# Side-chain choices for a nanobody against ClpS

The target is ClpS from Campylobacterales, an adapter protein that delivers substrates to the ATP-dependent Clp protease. The site is a mostly helical surface, bordered by loops, that mixes charged and hydrophobic side chains.

Target sequence: MATKHEHSTQLNILVEHPKQYNVFLLNDDYTSMDFVVDILMKLFRRNFQEAHAIMIEVHRSGRGLCGVYPYEVAETKVHQVGTLARENGFPLKAVMEEA

Starting nanobody (VHH): EVQLVESGGGVVQPGGSLRLSCAASGFTFSESLMYWYRQAAGIERELIASISSSGRANYVDSVKGRFTISRDNSENTMYLQMNSLRAEDTGLYYCARLEYRGSYGFYDGDSPRFYWGQGTLVTVSS

Computed backbone of the complex, before any changes:
């Protein structure tokens, strides 16, 4: 849902910019590297080069930024990651936080 | 010790084909995700393709439809079949293995670690 308006008589004050949320994949010791790349390509629409770079970032930094979305889309992405990971026997998780 | 030895490079005309090989030893090849990279003069090494332990392949857009990565786990060998070669495909071609460290060493400055071969030169010129 879009954020709330500011008190004003002008269009600029009535226009609310939807809050954006970062979605990250979290590193773990069990999820295969190629599954992480597959998730990034299929759910987050990253091309192979981008997905590979993000997968490296997950391992290097503990988490990797997958995309930035409005609240409901980010929540759906987090849920979809969890569901696909469990269906494939992996503990992979995603989290979201306000950008 | 991990060893990766590329072969099969050479000089070829545009539109031609080459097949590269990567002989691997010193690790469990059949369980490893393997990569091809290339490097043109004056440019950083670029990812080309990967192949999982089960043979599932991925490619960067610039080579999709022209290159095929494959593996023979019984021979500890990975291949890159390169068709419809272009001048911009000229470069040193490297096979690579990426090693993840487990629970410890994950946050070291060197993780994850790449192992590289010496490269095999592909020159595409008329």
């Amino acid at each position: 849902m879009a954020t709330k308006h500011e008190h004003s008589t002008q269009l600029n004050i009535l226009v609310e910019h939807p809050k954006q949320y970062n979605v990250f994949l979290l590193n773990d010791d069990y999820t295969s590297m190629d599954f992480v790349v597959d998730i990034l390509m299929k759910l987050f629409r990253r091309n192979f080069q981008e997905a590979h770079a993000i997968m490296i970032e997950v391992h290097r930094s503990g988490r990797g930024l997958c995309g930035v979305y409005p609240y409901e889309v980010a929540e759906t992405k987090v849920h979809q990651v969890g569901t696909l990971a469990r269906e494939n026997g992996f503990p992979l998780k995603a989290v979201m936080e306000e950008a | 010790e991990v060893q990766l030895v590329e072969s099969g490079g050479g000089v070829v005309q545009p539109g031609g084909s080459l097949r590269l090989s990567c002989a691997a030893s010193g690790f469990t090849f059949s369980e490893s995700l393997m990569y091809w990279y290339r490097q043109a003069a004056g440019i950083e090494r670029e990812l080309i393709a990967s192949i999982s332990s089960s043979g599932r392949a991925n490619y960067v857009d610039s080579v999709k439809g022209r290159f095929t990565i494959s593996r023979d786990n019984s021979e500890n060998t990975m291949y890159l079949q390169m068709n419809s070669l272009r001048a911009e495909d000229t470069g040193l071609y490297y096979c690579a293995r990426l090693e993840y460290r487990g629970s410890y060493g994950f946050y070291d400055g060197d993780s994850p670690r790449f192992y590289w071969g010496q490269g095999t030169l592909v020159t595409v010129s008329s």

All structures here are computed, and their implications for binding are estimates that no experiment has checked. Numbering runs sequentially along each chain rather than by an antibody scheme. Each candidate makes changes to the incumbent, the best nanobody so far, and is compared with it.

## 1. S50V

Q: What happens when valine replaces serine in CDR2, as S50V?

A: The candidate ranks lower. S50 rests against target F48, and valine might seem a good partner for that ring, but the complex cannot be modeled reliably. Its branched side chain may need more room than is available.

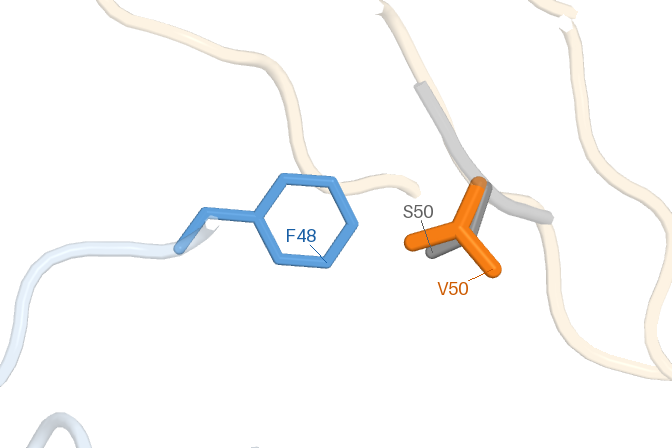
S50V overlaid on the earlier pose near target F48, with the old side chain gray, the new one orange and the target's residues blue. The close-ups each come from a single predicted structure, whose polar contacts are dashed; only those that persist from model to model count as bonds in the text.

## 2. S50N+S111T

Q: How does S50N+S111T fare, with polar replacements in CDR2 and CDR3?

A: It comes out behind in the prediction. In the incumbent, S50 meets target F48 and S111 grazes target R60. Both replacements add bulk, but their placement is uncertain and neither can be blamed alone.

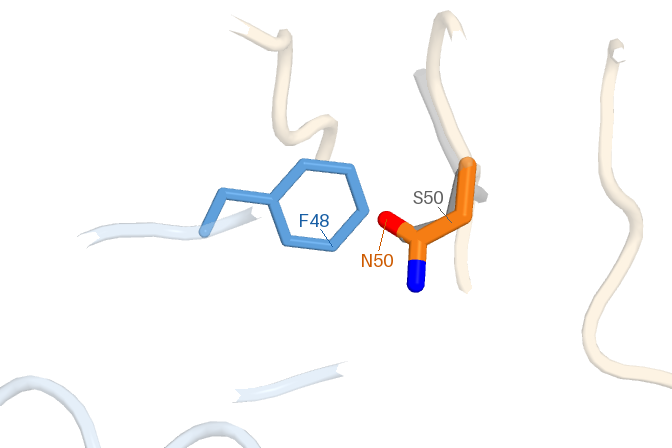
S50N beside target F48.

## 3. Y35R

Q: What does Y35R do in CDR1?

A: This candidate is expected to be a weaker binder. Y35 lies against target H52, whereas no dependable arrangement emerges with arginine. A flat aromatic ring probably suits the histidine better than a flexible, positive chain.

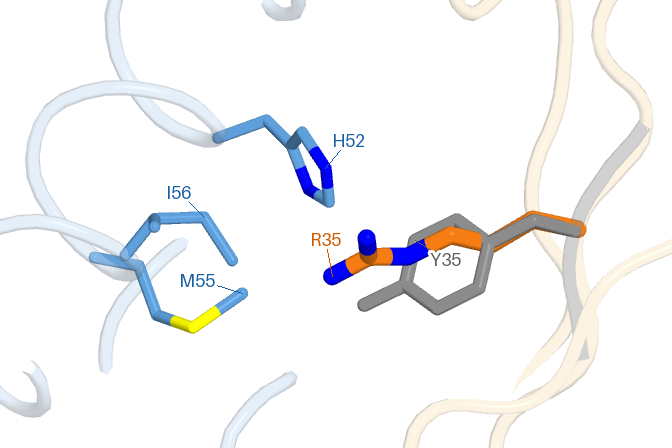
Y35R overlaid on the earlier pose, with target H52, M55 and I56.

## 4. Y100L+S111Q

Q: Where does the CDR3 pair Y100L+S111Q rank?

A: It ranks lower than the incumbent. Y100 sits against target M33 and H59, while S111 only brushes target R60. Leucine may lack the ring's reach, though the paired change and an uncertain model leave the cause open.

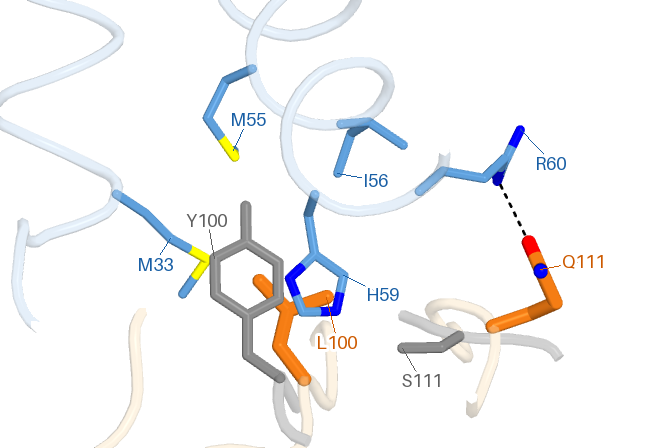
Y100L+S111Q with target M33, M55, I56, H59 and R60.

## 5. S50I+G102Y

Q: What follows from S50I+G102Y, which enlarges residues in CDR2 and CDR3?

A: A weaker binder is expected. Isoleucine replaces the serine beside target F48, and tyrosine replaces a glycine that skims target D29. The new contacts are unresolved, but crowding at position 50 would fit the S50V result.

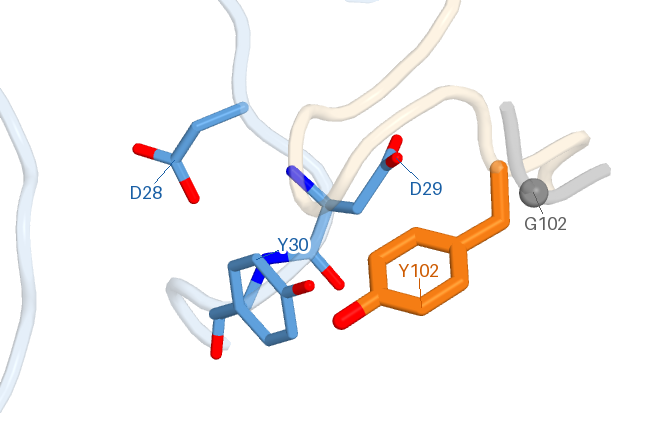
G102Y overlaid on the earlier pose, with target D28, D29 and Y30.

## 6. Y35K+G102R

Q: How does adding positive charge to CDR1 and CDR3 through Y35K+G102R turn out?

A: The prediction puts it behind. Arginine could in principle pair with target D29, near G102, but no trustworthy model shows this. Lysine removes the ring that meets target H52, a plausible cost given Y35R.

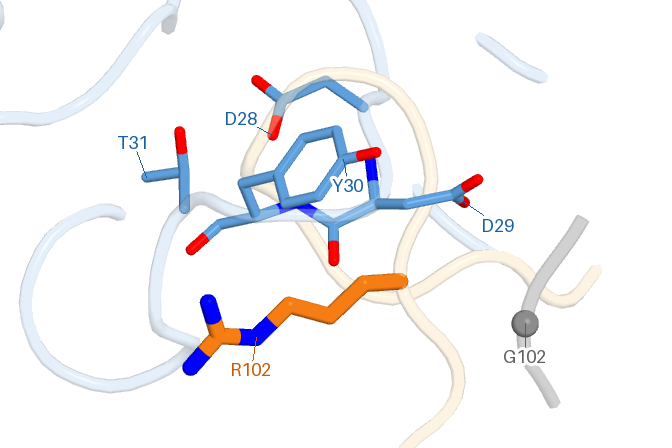
G102R overlaid on the earlier pose, with target D28, D29, Y30 and T31.

## 7. S103R+G109P

Q: What is the effect of S103R+G109P in CDR3?

A: The candidate ranks higher and becomes the incumbent. S103 hydrogen-bonds to target D29, whereas R103 makes only glancing contact with target N27 and D29. Position 109 has no lasting target contact before or after, so the contacts do not explain the gain. Attraction to the acidic target loop or stiffening of CDR3 by proline could contribute.

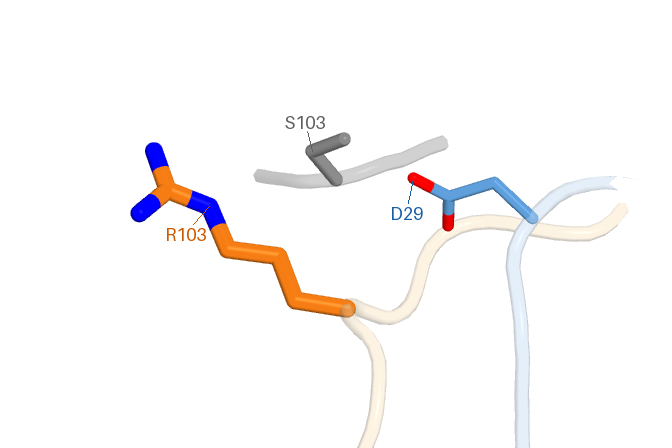
S103R beside target D29.

## 8. N58L+G105N

Q: How does N58L+G105N, in CDR2 and CDR3, compare?

A: It comes out far behind in the prediction. N58 leans on target F48, G105 has no regular target partner, and the candidate's placement is unreliable. Losing either a polar group at 58 or glycine's backbone freedom at 105 might be responsible.

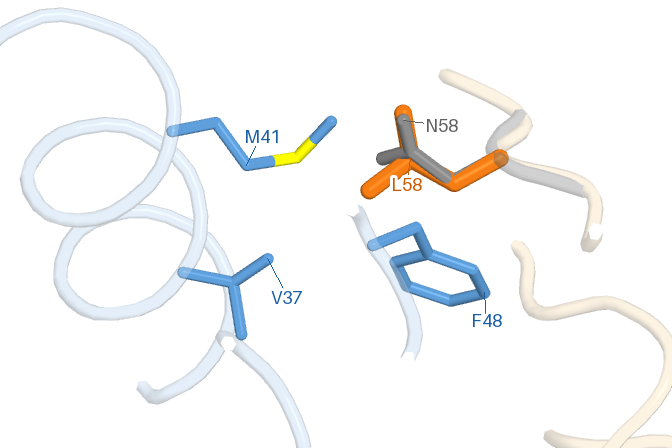
N58L overlaid on the earlier pose, with target V37, M41 and F48.

## 9. N58R

Q: What about N58R alone at that CDR2 position?

A: It is expected to be a much stronger binder and is carried forward. R58 keeps asparagine's contact with target F48, extends it to V37 and M41, and forms salt bridges with target D34 and D38. Arginine appears to match both features of this patch: its carbon chain covers hydrophobic surface while its charged tip reaches the acids.

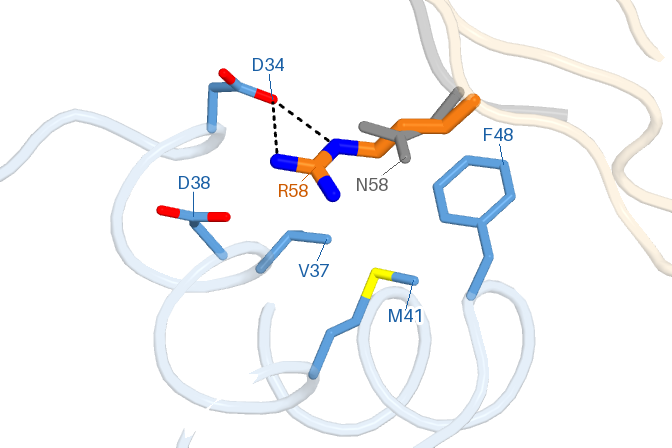
N58R with target D34, V37, D38, M41 and F48.

## 10. R56K+R58L

Q: What happens when R56K+R58L replaces both CDR2 arginines?

A: The candidate ranks far lower. Both arginines form salt bridges with target D34 and D38, and without them the model finds no convincing fit. Leucine cannot pair with an acid, and lysine offers less extensive hydrogen bonding, so either change could matter.

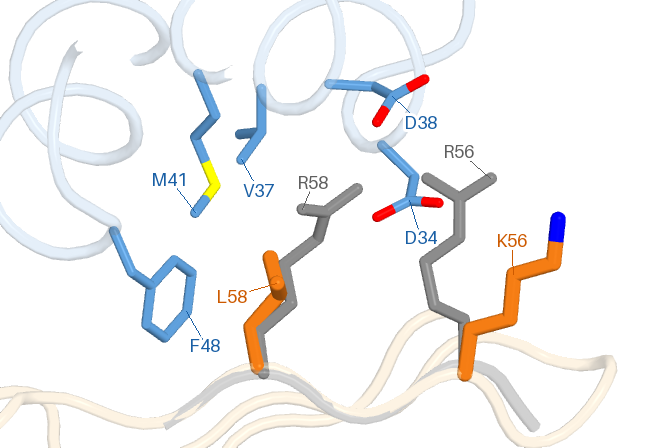
R56K+R58L overlaid on the earlier pose, with target D34, V37, D38, M41 and F48.

## 11. R58F+Y107Q

Q: How does R58F+Y107Q fare, adding a ring to CDR2 and removing one from CDR3?

A: A much weaker binder is expected, with no clear binding geometry. Phenylalanine might suit the hydrophobic neighbors of R58 but cannot reproduce its salt bridges to target D34 and D38. Replacing Y107, which lies over target S61 and G62, may also contribute.

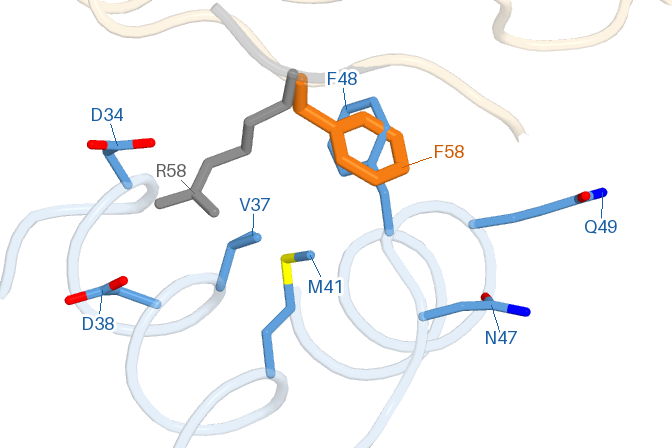
R58F overlaid on the earlier pose, with target residues including D34, D38, M41 and F48.

## 12. S50L

Q: Where does the single CDR2 change S50L land?

A: It falls far behind in the prediction. Serine still adjoins target F48 in the incumbent, and the leucine version cannot be placed with confidence. Every larger residue tried here, polar or hydrophobic, belongs to a lower-ranked candidate, which suggests a tight space.

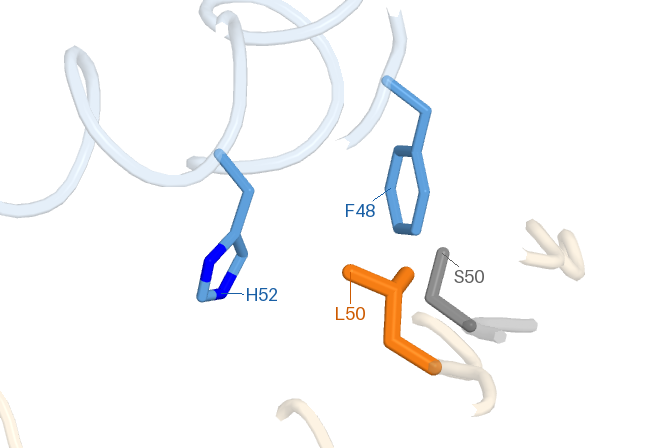
S50L with target F48 and H52.

## 13. Y107T

Q: What does shortening a CDR3 side chain with Y107T do?

A: It ranks about level, so the incumbent stays. Threonine retains tyrosine's contact with target S61 but loses G62. The ring therefore seems dispensable at this part of the site.

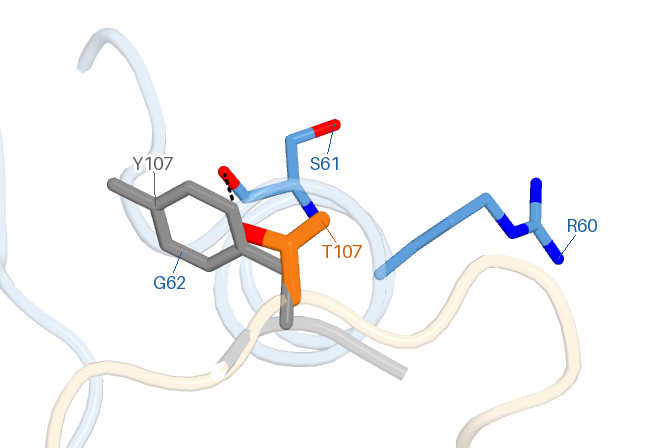
Y107T with target R60, S61 and G62.

## 14. Y104G+P112I

Q: How does Y104G+P112I, both in CDR3, compare?

A: It comes out ahead in the prediction, and both changes are kept. Y104 only brushes target D29, whereas G104 hydrogen-bonds to it through the backbone. P112 contacts target I56 and H59, while I112 lies against H59 and R60.

Elsewhere, binder L98 gains contact with target I56, binder D108 forms a backbone-to-backbone hydrogen bond with target R60, and binder S111 hydrogen-bonds to the backbone of target H59. A freer loop may settle more closely, though neither change can be credited alone.

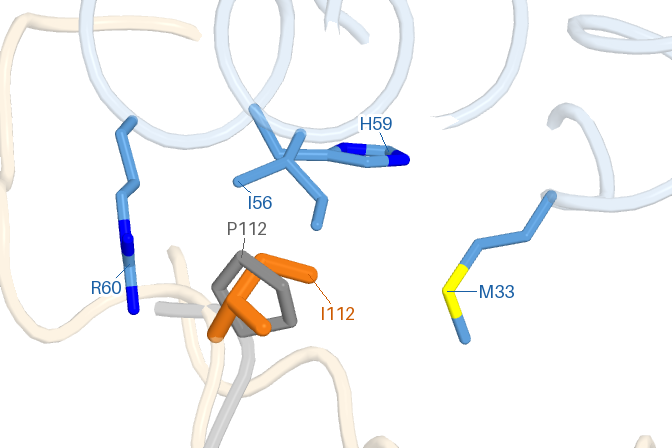
P112I with target M33, I56, H59 and R60.

## 15. I112L

Q: Does moving a side-chain branch in CDR3 with I112L matter?

A: The prediction is essentially unchanged, and I112 stays. Leucine keeps target H59 and R60 and adds I56. However, binder L98 loses target I56, and binder D108 and S111 lose hydrogen bonds to the backbone of target R60. These shifts may cancel out.

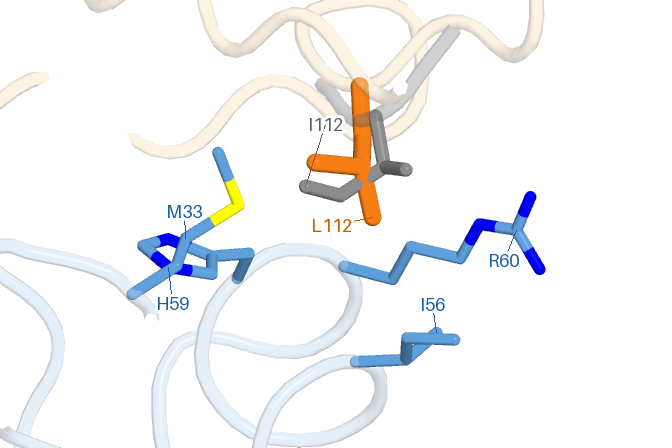
I112L with target M33, I56, H59 and R60.

## 16. Y35K+R58K

Q: What results from Y35K+R58K, placing lysines in CDR1 and CDR2?

A: It ranks far lower and is not kept. The ring against target H52 disappears, as does the arginine bridging target D34 and D38, and the lysines' contacts are uncertain. Positive charge alone may be insufficient at 58, but the accompanying Y35K prevents a firm conclusion.

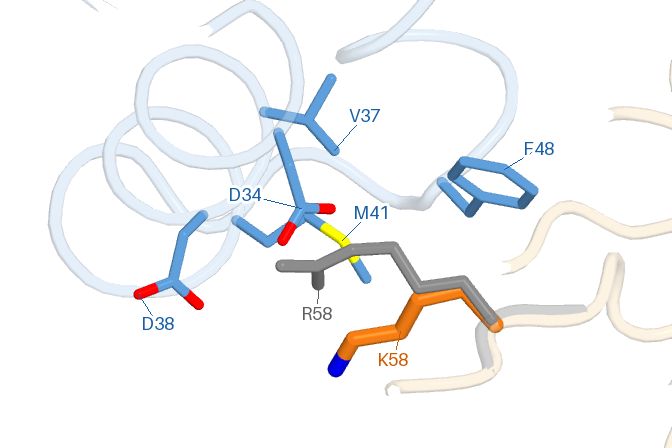
R58K overlaid on the earlier pose, with target D34, V37, D38, M41 and F48.

## The final design and what ClpS wants

The best design carries N58R+S103R+Y104G+G109P+P112I. It ranks far higher than the start, and its interface is predicted with confidence.

Final sequence: EVQLVESGGGVVQPGGSLRLSCAASGFTFSESLMYWYRQAAGIERELIASISSSGRARYVDSVKGRFTISRDNSENTMYLQMNSLRAEDTGLYYCARLEYRGRGGFYDPDSIRFYWGQGTLVTVSS

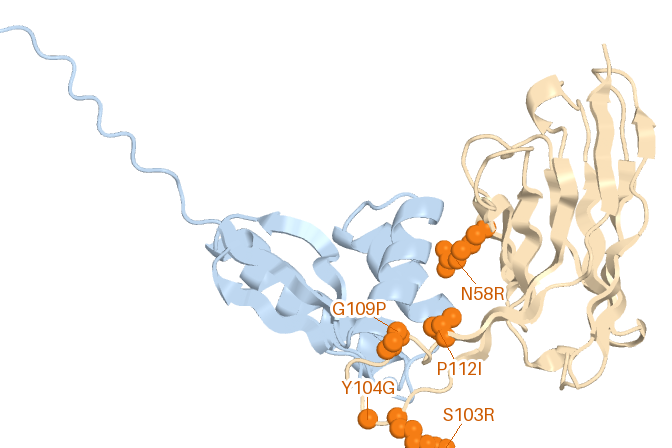
The final complex, with the target pale blue, the binder pale orange and side chains that differ from the start as orange spheres.

The predictions most clearly favor arginine at binder position 58, where it joins R56 in pairing with target D34 and D38 and also covers V37, M41 and F48. They favor keeping serine at 50 and tyrosine at 35, the latter against target H52. Framework residues Y37, L47 and V60 support this area around target F48 and H52.

In CDR3, the favored design sets Y100 against target N27, D29 and H59, and hydrophobic L98 and F114 against target I56. Hydrogen bonds involving backbone atoms tie the loop to target D29, H59 and R60. R103 with P109, and G104 with I112, are supported only as pairs. Position 107 tolerates threonine, and 112 accepts leucine about as well as isoleucine.

The predictions argue against a larger side chain at 50, a positive residue in place of the ring at 35 and, judging from paired changes, a purely hydrophobic residue at 58.